Target, an RNA methyltransferase from Thermodesulfobacteriota (possibly one domain of it): MTKRAEIYLALVHYPVLNRQGDKICSAITNLDIHDIARTCTTFGVEGFFIVTPSQEQKALAQRVMKHWLTGAGGRFNPDRKRAFEQVTIVDSVAEAIELIGHPRDQIGMFATSARKIDECISWERFEKIVYKPEFECILLLFGTASGLHEECLHECDGVICPIYGPTDYNHLSVRSAVAITLDRITGIRRQ
Starting binder, a 64-residue minibinder: DEELERLEAMMESLSSFILDMLRDLANNPNIDPDSEDFKEFIKDIDEFAEELREALREYIRARQ

Modelled complex:
């Protein structure tokens, strides 16, 4: 088995874009937390960060996590408890990087985008980055709402090319984009 | 404006969490409604519902 870089995932709520192109802080929703946490658990992601500077949103999400991790919710539903155990809510991507604990130059930071970007990293090349590691770990950034603001993309070591199907329809939900990405780089295949 | 966007985000989050808790409770065949665990579960839902009501009140006031 070929060694691979450790994989961390960040779901970014700020700064992201609304449909009008404005910079916003999006709402944390249970569907995004739970579905992405289950996907991360399935594919062996080392940690899942939810990024928001909103202390109000952070406090609300932490109370939801308490319900499932240590409260009656977790006692009634152990599967949800397990999925939530790898979730950490942070104020910023910088805090996520600090918690990972590797030197910054050993953390490859890569974003996904539905928007066409002229110099994006192909999926073939990205797989090589994961499996021929120059980084100890990779932090994948996914944007909520209409996607990551340009300032997030600018801070990354690269942007992965969009997930294309055979049609020109290009509006995957973030939960689907996460699942497809993780399957492409960590999935077990018969070959 | 920023205040309306903040309140809309709060209402969206609270609604999402309440709905999920209700669905989880409805799908669990082994719930004893007289248990202390059930009372705790309902208390958590009640607290989120109170916050949703307050966020809605603030939203209506702010958009005036």
């Amino acid at each position: 088995m070929t060694k691979r870089a450790e994989i961390y995932l960040a779901l970014v709520h700020y700064p992201v874009l609304n449909r009008q192109g404005d910079k916003i802080c999006s709402a944390i929703t249970n569907l995004d937390i739970h579905d992405i946490a289950r996907t991360c658990t399935t594919f062996g992601v080392e940690g899942f960060f939810i990024v928001t500077p909103s202390q109000e949103q952070k406090a609300l999400a932490q109370r939801v996590m308490k319900h499932w991790l240590t409260g009656a919710g977790g006692r009634f539903n152990p599967d949800r408890k397990r999925a939530f155990e790898q979730v950490t809510i942070v104020d910023s991507v910088a805090e996520a990087i600090e918690l990972i604990g590797h030197p910054r130059d050993q953390i490859g930071m890569f974003a996904t985008s539905a928007r066409k970007i002229d110099e994006c990293i192909s999926w073939e090349r990205f797989e090589k980055i994961v499996y021929k590691p120059e980084f100890e770990c990779i932090l994948l950034l996914f944007g909520t709402a209409s996607g990551l603001h340009e300032e997030c993309l600018h801070e990354c070591d690269g942007v992965i090319c969009p997930i294309y199907g055979p049609t020109d329809y290009n509006h995957l939900s973030v939960r689907s984009a996460v699942a497809i990405t993780l399957d492409r780089i960590t999935g077990i295949r018969r070959q | 404006d920023e205040e309306l966007e903040r309140l809309e985000a709060m209402m969206e989050s609270l609604s999402s969490f309440i709905l999920d808790m209700l669905r989880d409770l409805a799908n669990n065949p082994n719930i004893d409604p007289d248990s202390e665990d059930f009372k705790e579960f309902i208390k958590d839902i009640d607290e989120f519902a109170e916050e949703l009501r307050e966020a809605l009140r603030e939203y209506i006031r702010a958009r005036q």

No binding measurements enter this note; the structures and the effects of every replacement are computed. RNA methyltransferases transfer methyl groups to RNA.

The binder lays two helices against the target. At one end of the site, the target offers Ala27, Ile28, Thr29 and Asn30 beside Glu56 and Gln57. In the middle, Ile33, Leu60 and Val64 form an apolar patch, bordered by Arg63 and His67. At the other end, Trp68, Ala72, Gly73 and Phe76 lie near the positive charges of Arg75 and Arg80.

In the starting model, Phe17 on binder helix 1 covers the apolar patch, while Ser13 and Ser16 hydrogen-bond to the target backbone at Ile28 and Asn30. Binder Asp20 and Asp24 both pair with target Arg80. On helix 2, Phe41 sits among His67, Ala72, Gly73 and Phe76, Phe48 covers Leu60, Arg63 and Val64, and Asp37, Glu40 and Glu51 form salt bridges with target arginines. This design is the first reference.

## Mutant 1: F48W

Binder Phe48, on helix 2, rests against target Leu60, Arg63 and Val64. The replacement exchanges one aromatic side chain for a larger one.

After F48W, the binder is predicted to hold on to the target more loosely than the reference does. Trp48 keeps all three of the old contacts, while Ala9, Met10 and Glu12 on helix 1 each lose a contact. The larger ring may fit less comfortably here, although the contacts at position 48 itself do not show why. The reference is unchanged.

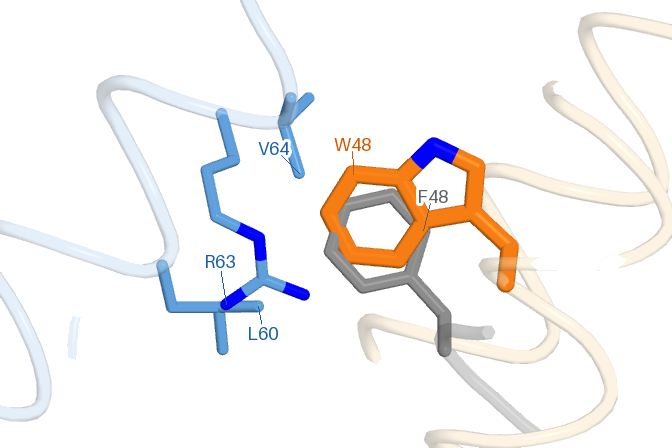
F48W in close-up, with the old side chain in gray, the new one in orange and target residues Leu60, Arg63 and Val64 in blue. The close-ups each come from a single predicted structure, whose polar contacts are dashed; some don't hold up in repeat predictions, and the text doesn't count them.

## Mutant 2: D24G

Binder Asp24, on helix 1, packs against target Trp68, hydrogen-bonds to Asn77 and forms a salt bridge with Arg80. Glycine removes the whole side chain.

According to the structural model, D24G decreases predicted binding to the target. Gly24 retains only marginal contact with Trp68, Asn77 and Arg80. The likely reason is the loss of a negative charge facing a target arginine. Asp24 stays in the reference.

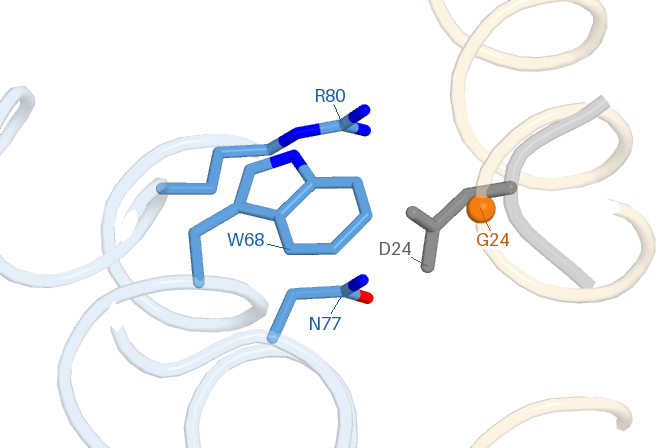
D24G in close-up, with target residues Trp68, Asn77 and Arg80.

## Mutant 3: F17Y

Binder Phe17, near the middle of helix 1, packs against target Ile28, Thr29, Asn30, Ile33, Leu60 and Val64. Tyrosine keeps the ring and adds a hydroxyl group.

In simulations of the complex with the target, the F17Y variant is predicted to bind more favorably than the reference. The Tyr17 side chain hydrogen-bonds to the backbone of Ile28 and still packs against Thr29, Asn30, Leu60 and Val64, though no longer against Ile33. The added polar contact plausibly outweighs the lost packing. F17Y is carried forward, and the reference now has Tyr17.

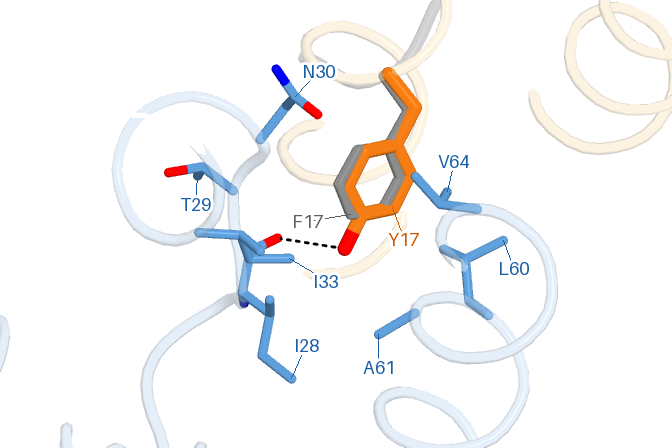
F17Y in close-up, with target residues Ile28, Thr29, Asn30, Ile33, Leu60, Ala61 and Val64.

## Mutant 4: E12K + D24K + F38L

Binder Glu12 packs against target Ala27 and Thr29. Asp24 contacts Trp68, Asn77 and Arg80, and Phe38 on helix 2 only grazes Phe76. Two of the three replacements turn a negative charge into a positive one.

After E12K + D24K + F38L, the binder is predicted to hold on to the target far more loosely than the reference does. The model does not place this mutant reliably, so its new contacts cannot be read. Lys24 would bring positive charge toward Arg80, a plausible source of repulsion, but the three effects are not separated. The reference is unchanged.

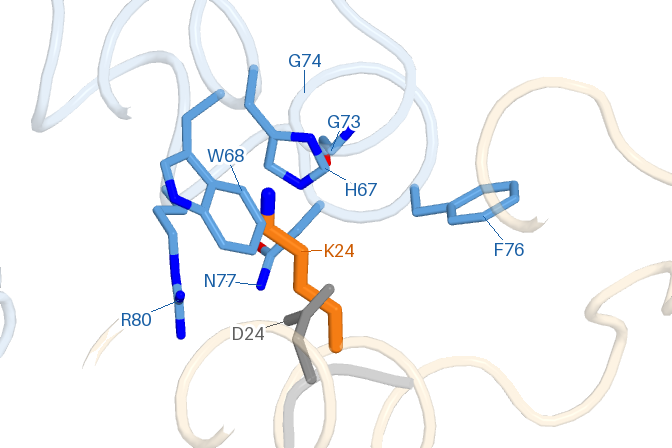
D24K laid onto the earlier design's pose, with target residues His67, Trp68, Gly73, Gly74, Phe76, Asn77 and Arg80.

## Mutant 5: M10N + Y17R + L25D + F48A

These replacements cut into the apolar face of the binder. Met10 packs against target Glu56, Gln57 and Leu60; Tyr17 covers the central patch; Leu25 meets Phe76; and Phe48 meets Leu60, Arg63 and Val64.

According to the structural model, M10N + Y17R + L25D + F48A greatly decreases predicted binding to the target. No dependable placement emerges, so the new contacts remain unknown. A general loss of apolar surface is the likely cause, with no single replacement identifiable as responsible. All four original residues stay.

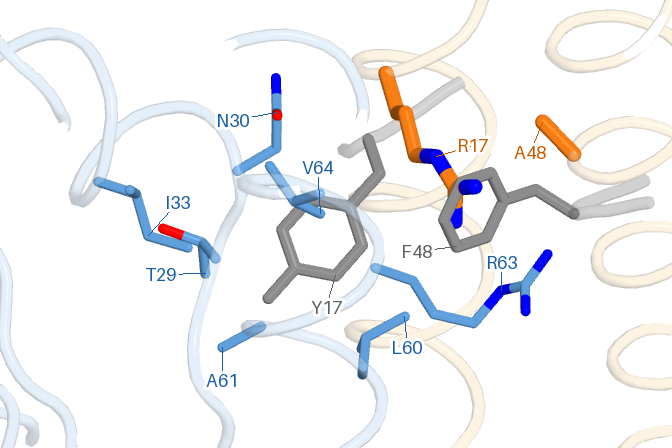
Y17R and F48A in close-up, with target residues Thr29, Asn30, Ile33, Leu60, Ala61, Arg63 and Val64.

## Mutant 6: F48L

Phe48 again, this time alone: in the reference it lies against target Leu60, Arg63 and Val64. Leucine is apolar but smaller, and it lacks the ring.

In simulations of the complex with the target, the F48L variant is predicted to bind more favorably than the reference. Leu48 keeps only Val64 as a firm contact. Elsewhere, the Ala9 backbone gains a hydrogen bond to Gln57 and Met21 gains packing on Val64, while Tyr17 loses its hydrogen bond to the Ile28 backbone. A less bulky side chain may suit this spot, though the contact list alone does not explain the gain. F48L joins Tyr17 in the reference.

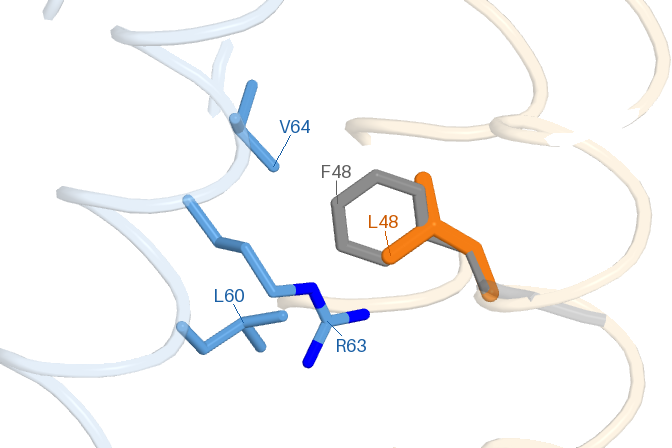
F48L in close-up, with target residues Leu60, Arg63 and Val64.

## Mutant 7: E12I + Y17F + M21L + L22S

All four positions lie on helix 1. Glu12 touches target Ala27 and Thr29, Tyr17 touches Asn30, Leu60 and Val64, and Met21 touches Val64 and His67. Leu22 has no lasting target contact.

After E12I + Y17F + M21L + L22S, the binder is predicted to hold on to the target more loosely than the reference does. Phe17 gains Ile33 and Ala61, and Leu21 exchanges Val64 for Trp68, but Ile12 keeps only Ala27. Helix 2 loses the packing of Asp37 on Arg75 and of Asp44 on His67. The contacts are mixed and do not single out a cause. The reference is unchanged.

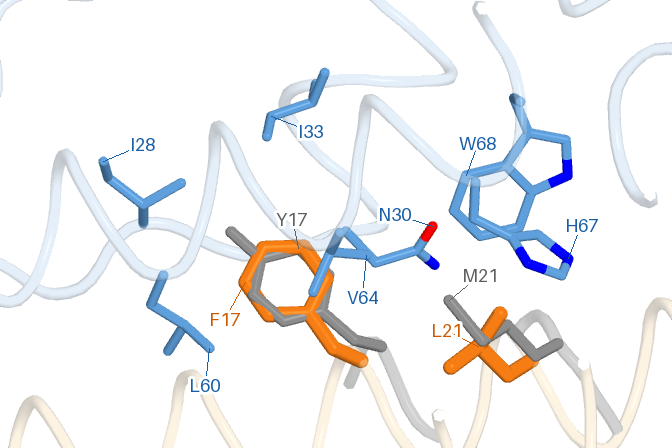
Y17F and M21L in close-up, with target residues Ile28, Asn30, Ile33, Leu60, Val64, His67 and Trp68.

## Mutant 8: E12Y + S16L + Y17L + N28V

Glu12 and Tyr17 have the contacts just described. Ser16 packs against target Thr29 and hydrogen-bonds to the Asn30 backbone, while Asn28, in the loop between the helices, only brushes Phe76.

According to the structural model, E12Y + S16L + Y17L + N28V greatly decreases predicted binding to the target. Leu16 packs on Asn30 without the hydrogen bond, Leu17 shifts to Arg63, Val64 and Trp68, and Tyr12 finds no lasting partner. Val28 does pack against Phe76. Leucine's inability to replace serine's polar contact probably contributes, but the replacements are not separated. None is kept.

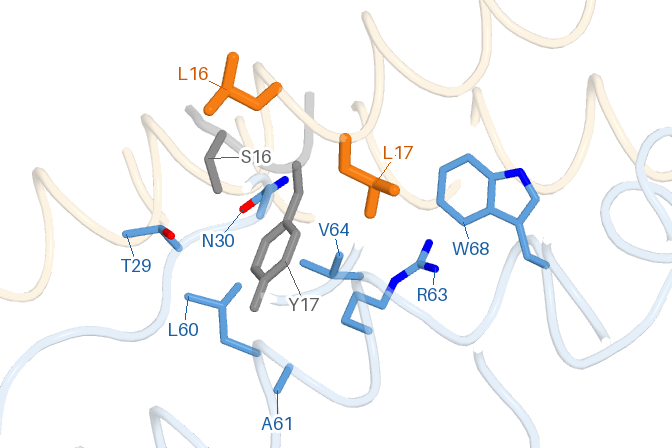
Y17L and S16L in close-up, with target residues Thr29, Asn30, Leu60, Ala61, Arg63, Val64 and Trp68.

## Mutant 9: M21Q

Binder Met21 packs against target Val64 and His67. Glutamine has a similar length but a polar end.

In simulations of the complex with the target, the M21Q variant is predicted to bind far less favorably than the reference. The mutant's position on the target is too uncertain for its contacts to be read. Placing a polar group near apolar Val64 may be costly in this background. Met21 stays.

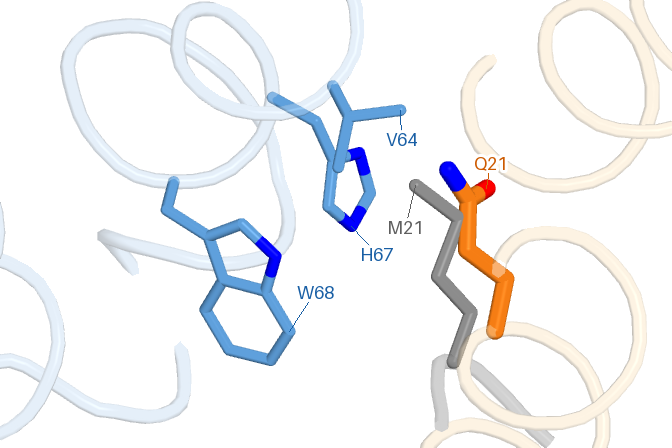
M21Q in close-up, with target residues Val64, His67 and Trp68.

## Mutant 10: Y17M + L25N + E40M + E51Q

Tyr17 packs against target Asn30, Leu60 and Val64, and Leu25 against Phe76. On helix 2, Glu40 packs on Ala72, hydrogen-bonds to its backbone and pairs with Arg75, while Glu51 forms a salt bridge with Arg63.

After Y17M + L25N + E40M + E51Q, the binder is predicted to hold on to the target far more loosely than the reference does. Met17 keeps the contacts of Tyr17, but Met40 has no lasting partner, and Asn25 and Gln51 make only faint contact. Glu47 picks up a salt bridge with Arg63. The loss of negative charge opposite Arg75 is a likely contributor, not an isolated cause. The reference is unchanged.

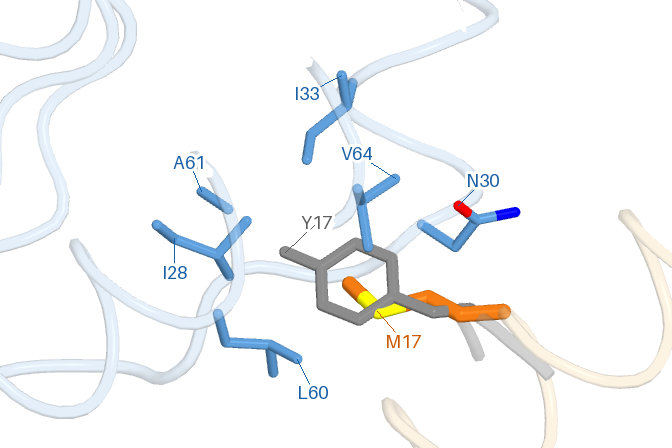
Y17M in close-up, with target residues Ile28, Asn30, Ile33, Leu60, Ala61 and Val64.

## Mutant 11: D1S + M21Q + N27Q

Met21 packs against target Val64 and His67. Asp1, at the start of the chain, and Asn27, at the end of helix 1, have no lasting target contact.

According to the structural model, D1S + M21Q + N27Q greatly decreases predicted binding to the target. The placement is again unreliable, so the new contacts stay unread. The result matches that of M21Q alone, which makes position 21 a plausible source of the loss. The reference is unchanged.

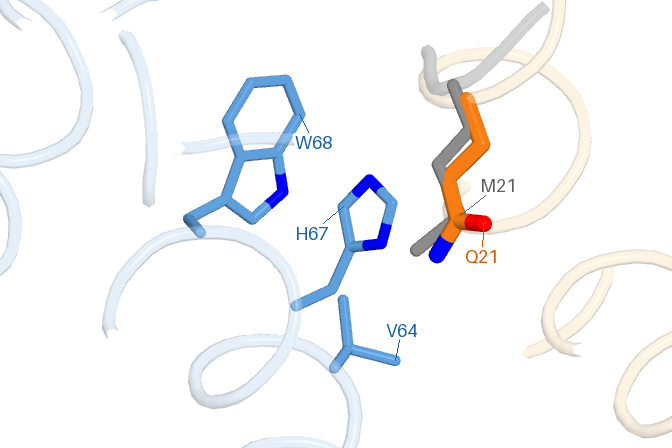
M21Q, from the mutant with D1S and N27Q, in close-up with target residues Val64, His67 and Trp68.

## Mutant 12: Y17F + M21Q + D24G

The old residues are Tyr17 on the central patch, Met21 against target Val64 and His67, and Asp24 with its contacts to Trp68, Asn77 and Arg80.

In simulations of the complex with the target, the Y17F + M21Q + D24G variant is predicted to bind far less favorably than the reference. Phe17 packs widely, from Thr29 to Val64, and Gln21 packs on and hydrogen-bonds to His67. Gly24, however, keeps only slight contact with Trp68 and Phe76. The missing charge opposite Arg80 probably contributes, as D24G alone also scores as a loss. The reference is unchanged.

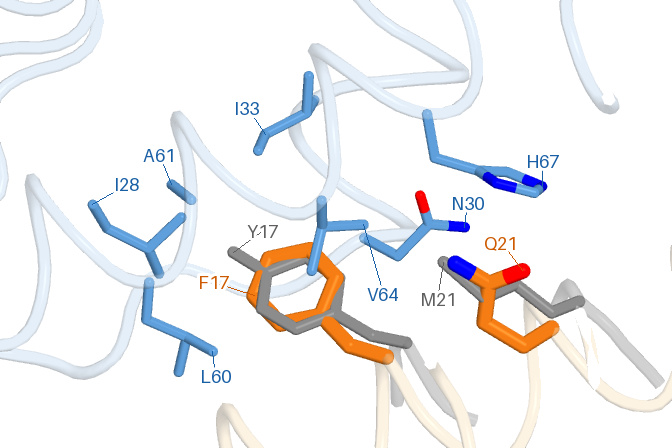
Y17F and M21Q in close-up, with target residues Ile28, Asn30, Ile33, Leu60, Ala61, Val64 and His67.

## Mutant 13: R6K + S13L + S16T + D44Y

Arg6 pairs with target Glu56. Ser13 hydrogen-bonds to Gln57 and to the Ile28 backbone, Ser16 to the Asn30 backbone, and Asp44 to His67.

After R6K + S13L + S16T + D44Y, the binder is predicted to hold on to the target far more loosely than the reference does. Lys6 keeps the salt bridge, and Tyr44 hydrogen-bonds to the backbone of Arg63 and Val64. Leu13 packs on Ile28 and Leu60 but makes no hydrogen bond, and Thr16 has only slight contact with Asn30. Lost polar contacts at the two serines are the likely weakness, though the replacements are not tested apart. The reference is unchanged.

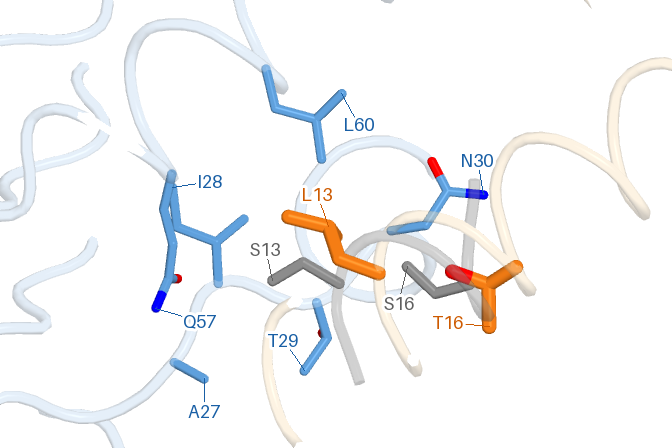
S13L and S16T in close-up, with target residues Ala27, Ile28, Thr29, Asn30, Gln57 and Leu60.

## Mutant 14: Y17F + M21Q + N28Q + F41W

Tyr17 packs against target Asn30, Leu60 and Val64, Met21 against Val64 and His67, and Asn28 has slight contact with Phe76. Phe41, on helix 2, packs against His67, Ala72, Gly73 and Phe76.

According to the structural model, Y17F + M21Q + N28Q + F41W increases predicted binding to the target. Phe17 regains Ile28, Thr29 and Ile33, Gln21 packs on His67, and Gln28 packs on Phe76. Trp41 keeps the contacts of Phe41 and adds Trp68 and a hydrogen bond to His67. The broader aromatic contact is a plausible source of the gain, but the four replacements arrive together. All four enter the reference, alongside Leu48.

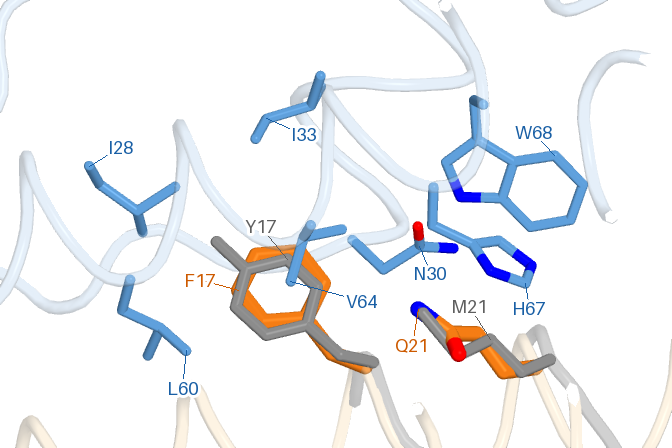
Y17F and M21Q in close-up, with target residues Ile28, Asn30, Ile33, Leu60, Val64, His67 and Trp68.

## Mutant 15: W41F

This replacement restores phenylalanine at position 41 alone. Trp41 hydrogen-bonds to target His67 and packs against His67, Trp68, Ala72, Gly73 and Phe76.

In simulations of the complex with the target, the W41F variant is predicted to bind less favorably than the reference. Phe41 loses the hydrogen bond and the contact with Trp68 but keeps the other packing. Phenylalanine has no polar ring nitrogen, which probably accounts for part of the difference. Trp41 stays.

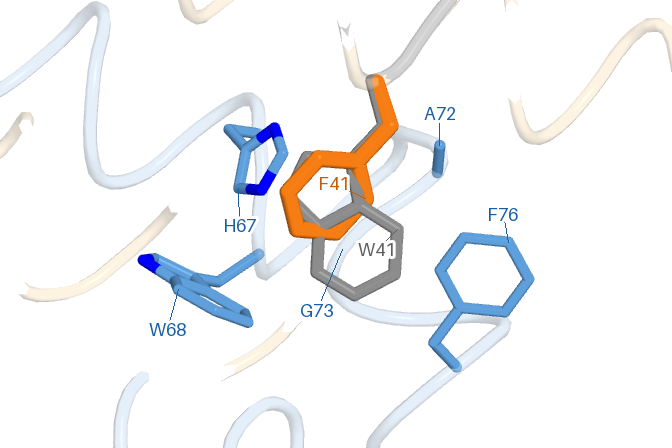
W41F in close-up, with target residues His67, Trp68, Ala72, Gly73 and Phe76.

## Mutant 16: M10I + E40Q + L48P

Met10 packs against target Glu56, Gln57 and Leu60. Glu40 contacts Ala72 and pairs with Arg75, and Leu48 lies loosely near Leu60, Arg63 and Val64.

After M10I + E40Q + L48P, the binder is predicted to hold on to the target far more loosely than the reference does. Ile10 loses Leu60, Gln40 keeps no lasting contact, and Pro48 makes only slight contact with Leu60 and Arg63. Neutral glutamine cannot replace the salt bridge to Arg75, a likely part of the loss, though no replacement is isolated. The reference is unchanged.

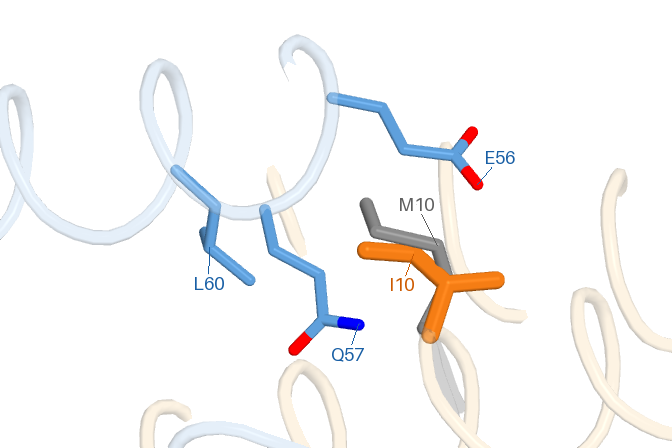
M10I in close-up, with target residues Glu56, Gln57 and Leu60.

## Mutant 17: D20G + E47D + E51D

Asp20, on helix 1, packs on and hydrogen-bonds to target Asn30 and pairs with Arg80. On helix 2, Glu47 has no lasting contact and Glu51 pairs with Arg63.

According to the structural model, D20G + E47D + E51D increases predicted binding to the target. Gly20 only skims Asn30, Asp47 comes close to Arg63, and Asp51 keeps the salt bridge. Gln28 exchanges its packing on Phe76 for a hydrogen bond to Asn77, and Trp41 loses Trp68. Since contacts are lost overall at position 20, the contact list does not explain the gain. All three replacements are carried forward together.

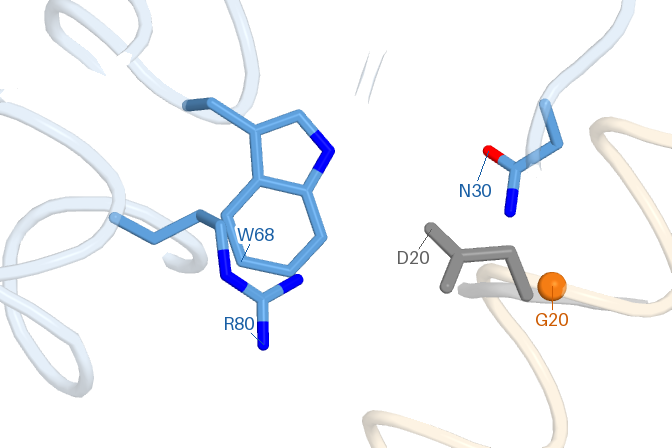
D20G in close-up, with target residues Asn30, Trp68 and Arg80.

## Mutant 18: E12T

Binder Glu12 packs against target Ala27 and Thr29. Threonine is shorter and uncharged.

In simulations of the complex with the target, the E12T variant is predicted to bind about as favorably as the reference. Thr12 keeps Ala27 and loses Thr29. Glu12 forms no salt bridge here, so losing its charge may matter little. Glu12 stays.

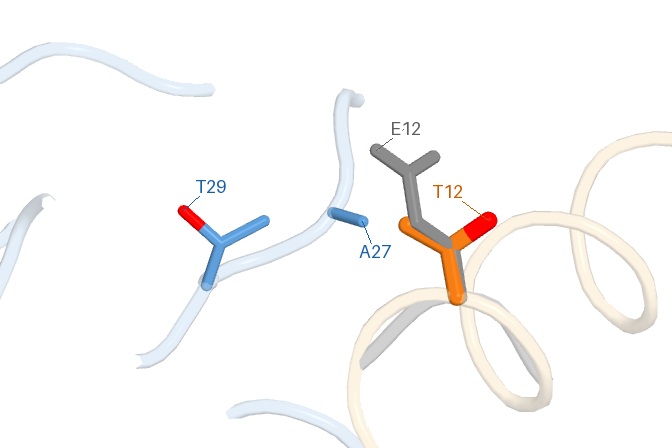
E12T in close-up, with target residues Ala27 and Thr29.

## Final design

The best design overall is the reference set by mutant 17, and its predicted binding is far better than that of the starting binder. It differs from the start by D20G, M21Q, N28Q, F41W, E47D, F48L and E51D; position 17 is phenylalanine again.

Final binder: DEELERLEAMMESLSSFILGQLRDLANQPNIDPDSEDFKEWIKDIDDLAEDLREALREYIRARQ

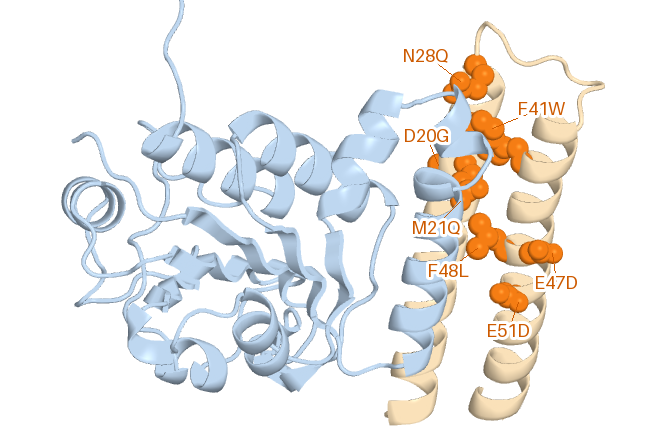
The whole final complex, with the target in pale blue, the binder in pale orange and the side chains that differ from the start as orange spheres.

## What this target favors in a binder

The predictions favor an aromatic residue at binder position 17, over target Asn30, Leu60 and Val64. Tyrosine beats phenylalanine in the one direct comparison, yet phenylalanine returns in a winning combination, so the choice depends on background. Arginine, leucine and methionine appear there only in losing combinations.

Position 41 favors tryptophan, which reaches His67 as well as the Ala72 to Phe76 surface; its reversal to phenylalanine is the clearest support. Position 48 favors leucine over phenylalanine, and phenylalanine over tryptophan. Alanine and proline there occur only in mixed losses.

Negative charge suits the arginine-rich parts of the site. Asp24 is supported by a single replacement, while Glu40, opposite Arg75, has support only from combinations. At position 51, aspartate keeps the salt bridge to Arg63. Charge is not always needed, since the design tolerates glycine at position 20 within a winning combination, and threonine at position 12 makes little difference.

Small polar residues at positions 13 and 16 match the target backbone at Ile28 and Asn30, and bulkier replacements there appear only in losing mutants. Position 21 calls for caution: glutamine is strongly unfavorable alone in the earlier background, yet is part of a later gain. What to avoid, on these predictions, is positive charge facing Arg80, loss of the acid facing Arg75, and apolar side chains in place of the two serines.